The target is a bacterial glutaredoxin.

Target sequence: MQKVVIYTKPDCPYCADAKELFTKKGVQFEEIQVDKNPEKLQEMVKLSNRRSVPQIFINNKSIGGFEELSKLATSGELDTLLKTE

Starting nanobody, numbered sequentially along the chain: EVQLVESGGGLVQPGGSLRLSCAASGFTFSNYIMSWVRQAPGKGLEWIGRIGVFGFIHYNPSLQSLVTISRDNSKNTLYLQMNSLRAEDTATYYCARDDEETEGAMAYWGQGTTVTVSS

Modelled complex:
């Protein structure tokens, strides 16, 4: 199982789009909502160096936010990342 | 600079159909979620729906049977198809770019195009 973690907030269109992308690819993911959990927000900022959602991690590596995810999906590199260790 | 220009509004009879367009410039259109919003005279803003970067579409459930959102990334254009129009659909219709950051959300909006549904 590839470990995918997505930090999100409610009413976040890009978070929804990212989750739907992984769902369409048959990939399970852990969602961490940061809007009412300041410790998780601080964790996200520490690990990604960013305060915006979504923030995506695959196998404990920061992919970045939605723009970076979209580039990987369009190039085909996302499928490669989801297959590797 | 980011620009969004709506067009296609006008006078239409009840039961009629209309397609609105939103021409986008100043940014990479295909990388952004785009929304339609409307405002009837004297009323607040009503969200119509959005279309995502990967083609996932979400509608306001109260409007879902009346509207279809699409985009043509090769033309940098967002569309709103409206059918079976009623007088209560009279409004100014805006397109908007949804940004990644949601806190204190800043969306770019067009100036709007006015649709009047009247006999």

All structures and effects on binding here are computed predictions, and none has been tested experimentally.

## Trial 1: F54L

Binder Phe54, in CDR2, touches target Leu21, Phe66, Ser70 and Ala73, and its backbone hydrogen-bonds to Asp17. Does predicted binding go up, go down or stay flat after F54L?

Up, and this variant becomes the parent sequence. Leu54 keeps the contacts with target Leu21, Phe66 and Ser70. The smaller hydrophobic side chain may fit this helical surface better, though the contacts alone do not explain the gain: backbone bonds to target Asp17 and a salt bridge to Lys9 disappear.

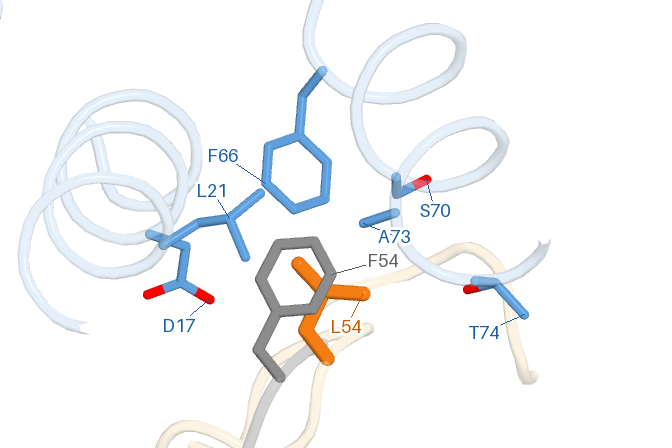
F54L beside target Leu21, Phe66 and Ser70, with the old side chain gray, the new one orange and target residues blue. Only one of the repeated predictions is pictured each time, with dashes for its possible hydrogen bonds; some don't hold up in repeat predictions, and the text doesn't count them.

## Trial 2: E103D

Binder Glu103, in CDR3, now has no steady target contact. Is E103D at least as good as the parent sequence?

Yes, it is predicted to match the parent, which stays in place. Asp103 forms a salt bridge with target Lys9, but that charge pair alone seems to add little.

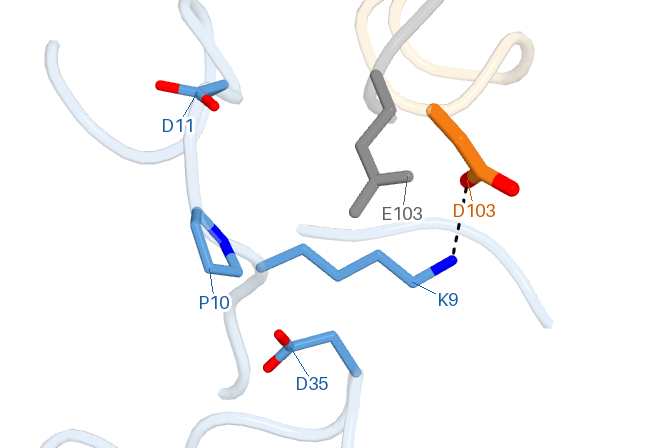
E103D near target Lys9, Pro10 and Asp11.

## Trial 3: E103D/A107D

Neither Glu103 nor Ala107 in the binder's CDR3 steadily touches the target. How does E103D/A107D compare with the parent sequence?

It is predicted to outperform the parent, and both mutations are carried forward. Asp103 makes the salt bridge to target Lys9, rests against Lys9 and Val53, and hydrogen-bonds to that valine's backbone. Binder Glu100 gains contact with target Phe66 and a bond to the Glu67 backbone. Asp107 has no steady partner on the target. Since E103D alone is neutral, A107D may help indirectly by shaping the loop, though it is not tested alone.

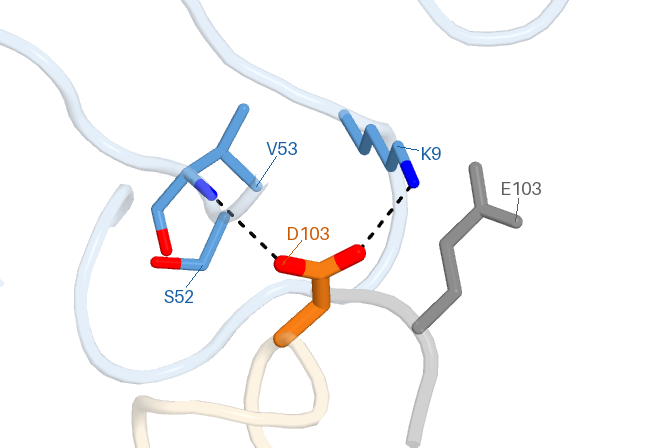
E103D near target Lys9, Ser52 and Val53, with the old binder laid onto the new pose.

## Trial 4: I33M/D99W

Binder Ile33, in CDR1, lies against target Pro13 and Tyr14 and bonds to Tyr14 through its backbone, while Asp99, in CDR3, only grazes that tyrosine. Is I33M/D99W worth pursuing?

No, it is predicted to bind far worse. Met33 adds contact with target Asp17, Trp99 remains peripheral, and binder Asp103 loses its bond to the target Val53 backbone. Added bulk may displace CDR3, but neither mutation can be singled out.

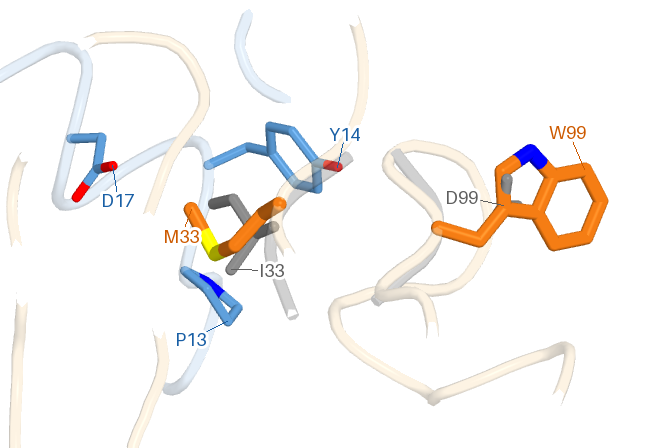
I33M/D99W beside target Pro13, Tyr14 and Asp17.

## Trial 5: Y32I/F56K

Binder Tyr32, in CDR1, brushes target Tyr14, and Phe56, in CDR2, lies along target Asp17, Glu20, Leu21 and Lys24. Does Y32I/F56K enhance affinity, reduce it or leave it alone?

It greatly reduces predicted affinity. The binder cannot be placed reliably on the target, so its new contacts are unknown. Trading an aromatic ring for a positive charge near target Lys24 is a plausible cause, but Y32I may contribute.

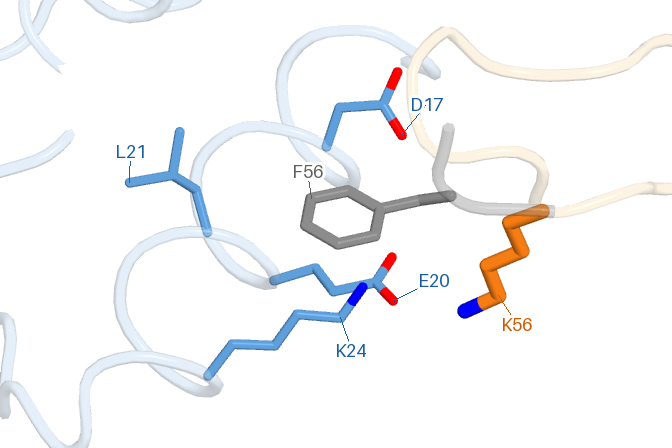
F56K with target Asp17, Glu20, Leu21 and Lys24.

## Trial 6: E100Y

Binder Glu100, in CDR3, touches target Tyr14, Pro54 and Phe66 and hydrogen-bonds to the backbone of Phe66 and Glu67. Is modeled binding up, down or flat after E100Y?

Down. Tyr100 retains only the contact with target Tyr14. Glutamate's carboxylate probably suits the backbone NH groups at the start of the target helix, a role that a tyrosine ring cannot readily fill.

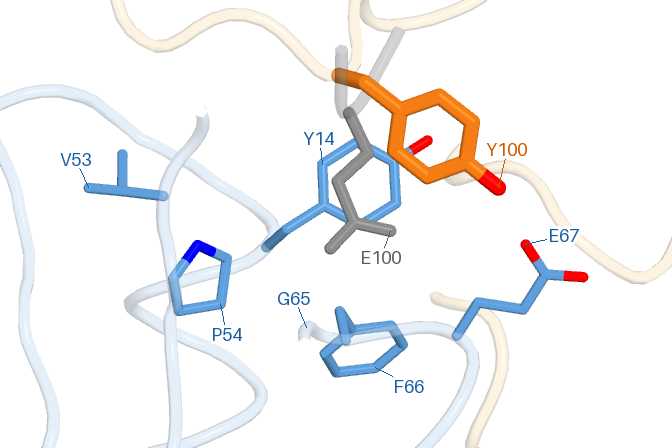
E100Y among target Tyr14, Pro54, Phe66 and Glu67.

## Trial 7: Y32F

Binder Tyr32 makes only glancing contact with target Tyr14. If the bar is the parent sequence, does Y32F reach it?

Yes, predicted binding is about equal, and the parent is retained. Phe32 is just as peripheral, suggesting that the hydroxyl contributes little.

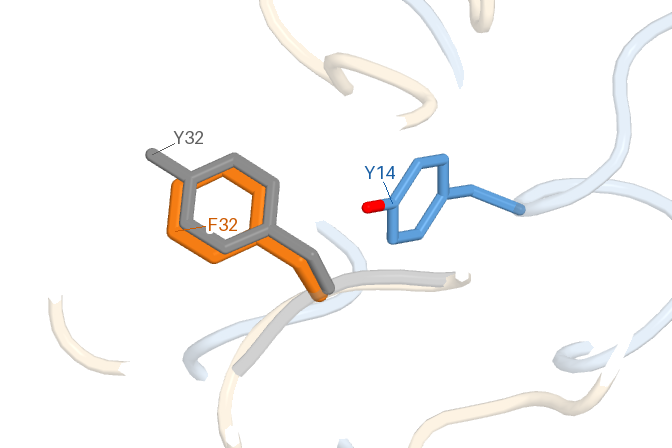
Y32F beside target Tyr14.

## Trial 8: Y32H

How does Y32H, which puts a smaller, more polar ring at that same binder position beside target Tyr14, affect binding?

It is expected to match the parent sequence, so Tyr32 stays. His32 also just skims target Tyr14. With so little contact, the position appears to accept several kinds of aromatic ring.

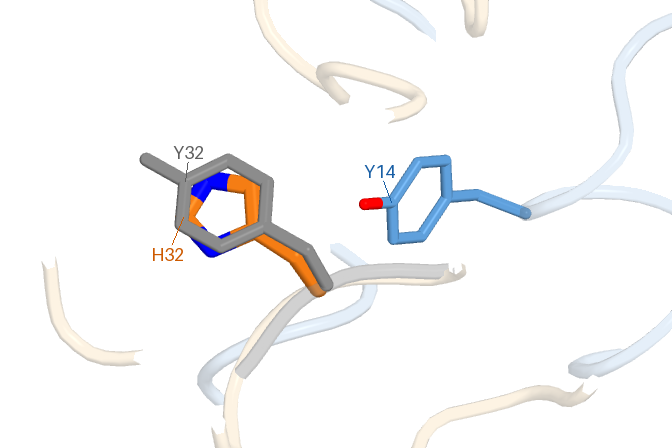
Y32H beside target Tyr14.

## Trial 9: D98L

Binder Asp98, in CDR3, meets the target through a hydrogen bond from its own backbone to Tyr14. Is D98L worth pursuing for binding?

Yes, it is predicted to bind better and becomes the parent sequence. Leu98 keeps the backbone bond and adds contact with target Pro13, whose nonpolar ring probably favors leucine over a charged neighbor. The gain comes even though binder Glu100 now sits near the like charge of target Glu67.

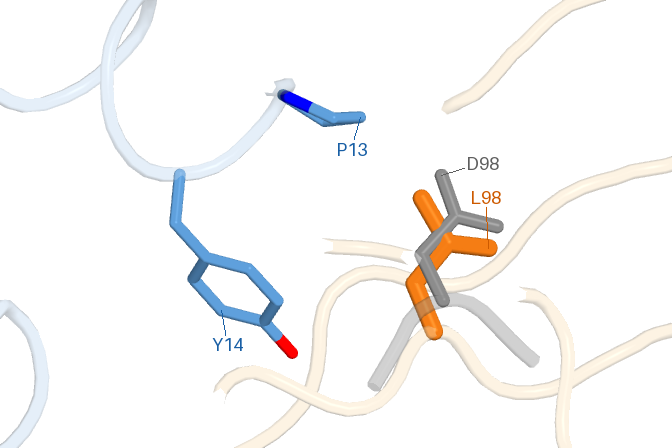
D98L beside target Pro13 and Tyr14.

## Trial 10: G104M

Binder Gly104, in CDR3, scarcely reaches target Pro13 and Tyr14. Is G104M affinity-enhancing, affinity-reducing or neutral?

Strongly affinity-reducing, by prediction. Met104 contacts target Cys12 and Pro13, but neighboring binder Asp103 loses its close fit against target Lys9 and its bond to the target Val53 backbone. Glycine's small size or flexibility may be what lets this stretch of loop settle.

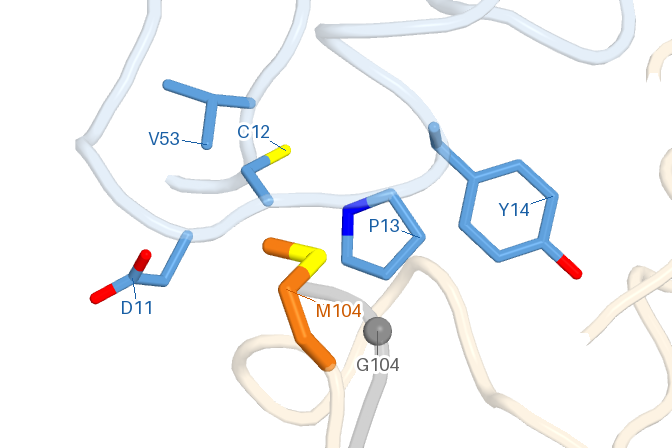
G104M near target Cys12, Pro13, Tyr14 and Val53.

## Trial 11: G52S/H58R

In the binder's CDR2, Gly52 lightly touches target Asp17 and His58 hydrogen-bonds to target Glu20. Which way, if any, does predicted binding move after G52S/H58R?

Down, by a large margin. Binder Ser52 rests against Asp17 and Arg58 forms a salt bridge with Glu20. These apparently favorable contacts do not explain the loss, and the two mutations' effects cannot be separated.

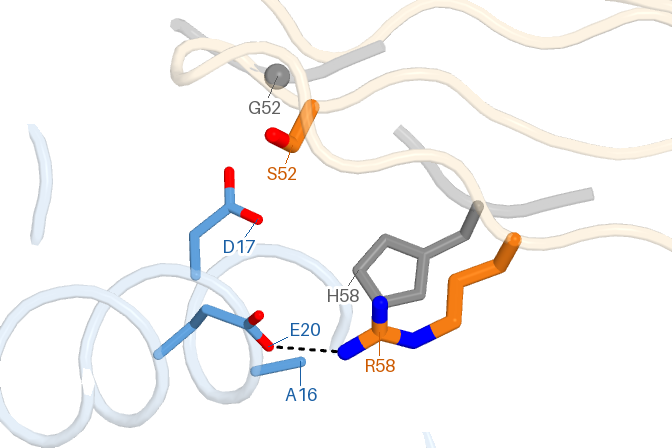
G52S/H58R beside target Ala16, Asp17 and Glu20.

## Trial 12: V53N/E100I

Binder Val53, in CDR2, touches target Phe66, while binder Glu100 contacts Tyr14 and Phe66 and bonds to the Phe66 and Glu67 backbone. Does V53N/E100I at least equal the parent sequence?

No, predicted binding falls far short. Asn53 keeps the Phe66 contact and adds a hydrogen bond to target Ser70, but Ile100 touches only Tyr14. Losing the bonds to the target backbone probably hurts, as with E100Y, although V53N may share the blame.

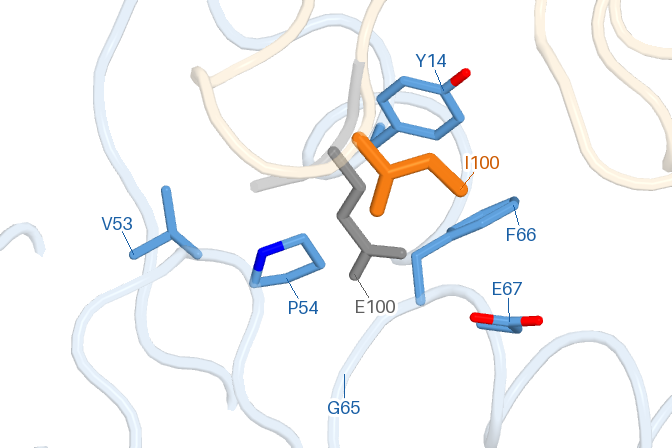
E100I among target Tyr14, Phe66 and Glu67.

## Trial 13: N31L/E100N

Binder Asn31, in CDR1, grazes target Tyr14 and Glu67, while Glu100 holds the target backbone at Phe66 and Glu67. How does N31L/E100N fare against the parent sequence?

It is predicted to underperform. Leu31 contacts target Glu67, but Asn100 keeps only Tyr14. Binder Glu101 and Asp103 also lose their hydrogen bonds to target Ser52 and Val53, respectively. Shorter, uncharged asparagine may anchor CDR3 poorly, though its effect is not isolated here.

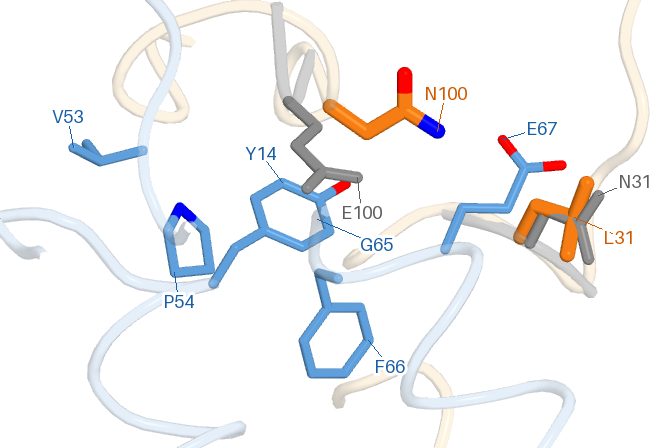
N31L/E100N near target Tyr14, Phe66 and Glu67.

## Trial 14: L98W

Binder Leu98 sits against target Pro13, with its backbone bonded to Tyr14. Is there a case for pursuing L98W?

No, modeled binding is worse. Trp98 preserves both interactions and also leans on target Tyr14, so the contacts give no clear reason. With aspartate and tryptophan both trailing leucine, the site seems to prefer a nonpolar side chain of moderate size.

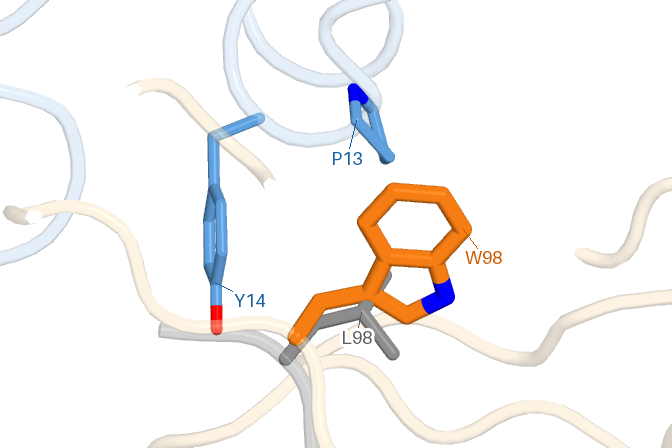
L98W beside target Pro13 and Tyr14.

## Trial 15: R50L

Binder Arg50, in CDR2, lies against target Pro13. Does R50L count as enhancing, reducing or neutral for affinity?

Reducing, with a large predicted loss. Leu50 still touches Pro13, and the binder's Val53 backbone gains a bond to target Asp17. However, binder His58 loses its bond to target Glu20, and Leu54 loses contact with target Ser70. Arginine may help position the rest of CDR2.

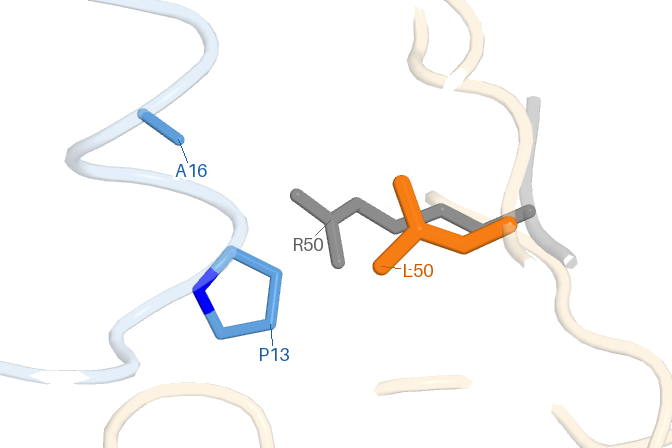
Binder mutation R50L near target Pro13 and Ala16.

## Trial 16: L54K

Binder Leu54 nestles against target Leu21, Phe66 and Ser70. Does computed binding rise, fall or hold steady with L54K?

It falls. Lys54 keeps Leu21 and Ser70 and hydrogen-bonds to target Thr74, but loses Phe66. This largely nonpolar patch probably suits compact leucine better than either charged lysine or the bulkier original phenylalanine.

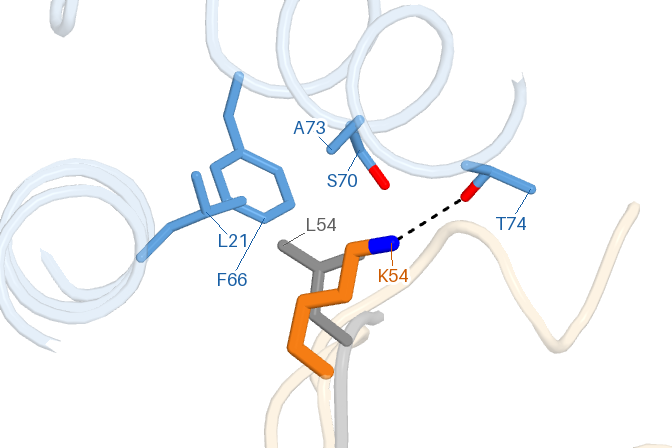
L54K among target Leu21, Phe66, Ser70 and Thr74.

## Trial 17: Y32F with Leu98

Binder Tyr32 still only brushes target Tyr14. Does Y32F measure up to the parent sequence now that Leu98 is present?

Yes, it matches in predicted binding and is not adopted. Phe32 makes the same marginal contact, again suggesting that the hydroxyl is dispensable.

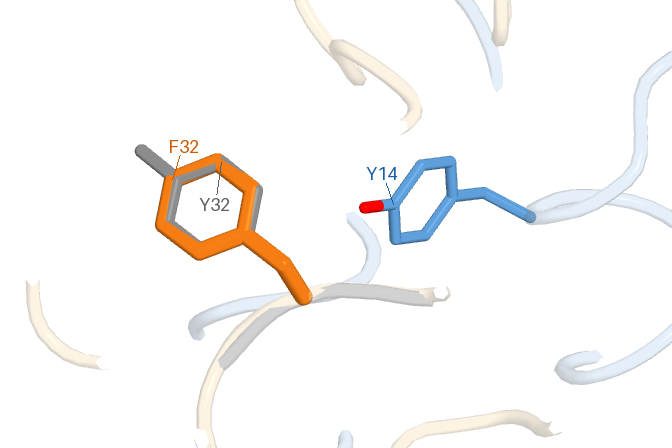
Y32F next to target Tyr14.

## Trial 18: V53I/E100N

Binder Val53 contacts target Phe66, and binder Glu100 touches Tyr14 and Phe66 while bonding to the Phe66 and Glu67 backbone. How does V53I/E100N compare with the parent sequence?

It is expected to perform far worse. Ile53 adds contact with target Tyr14, and binder Asn31 gains a bond to Glu67. But Asn100 lacks the bonds to the target backbone, and binder Glu101 loses its bond to target Ser52. This resembles the other E100N variant and suggests a lost anchor, without ruling out a cost from V53I.

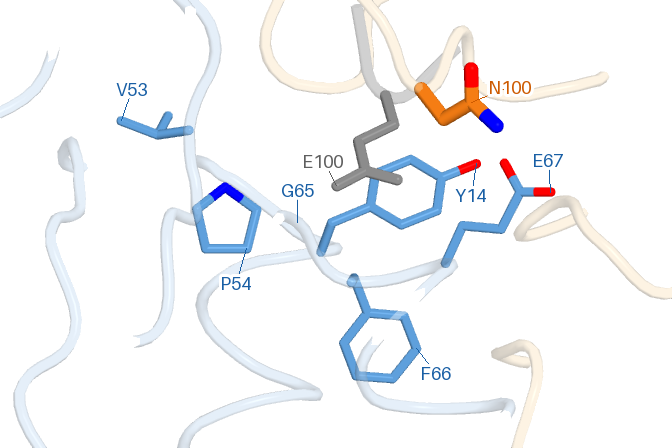
E100N among target Tyr14, Phe66 and Glu67.

## Which design ranks highest?

The F54L/D98L/E103D/A107D variant from trial 9 is the best overall. It is predicted to bind far better than the starting nanobody, and its interface is modeled with confidence.

Final sequence: EVQLVESGGGLVQPGGSLRLSCAASGFTFSNYIMSWVRQAPGKGLEWIGRIGVLGFIHYNPSLQSLVTISRDNSKNTLYLQMNSLRAEDTATYYCARLDEETDGAMDYWGQGTTVTVSS

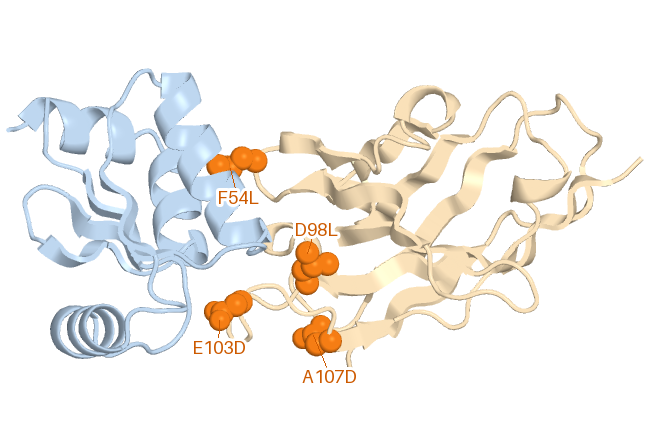
The whole final complex, with the target pale blue, the binder pale orange and side chains that differ from the start as orange spheres.

## What does this target want from a binder?

The predictions favor well-sized nonpolar side chains on two patches. Target Pro13 and Tyr14 are met by binder Ile33 and Leu98, with Arg50 alongside. The helical surface around target Leu21 and Phe66 takes binder Val53, Leu54 and the ring of Phe56. At both 54 and 98, leucine does better than the charged and aromatic alternatives tried.

They also favor acidic CDR3 side chains that reach the target backbone: Glu100 at target Phe66 and Glu67, and Asp103, in company with Asp107, at target Val53, where it also pairs with Lys9. Binder His58 and Glu101 add hydrogen bonds to target Glu20 and Ser52. Binder position 32 accepts tyrosine, phenylalanine or histidine.

The predictions argue against replacing binder Glu100, putting leucine at 50 or adding bulk at Gly104. Binder Ile33, Gly52, Val53, Phe56 and His58 deserve caution too, though that evidence comes only from paired mutations. An extra contact is not enough to justify a mutation, especially when it costs existing hydrogen bonds to the target backbone.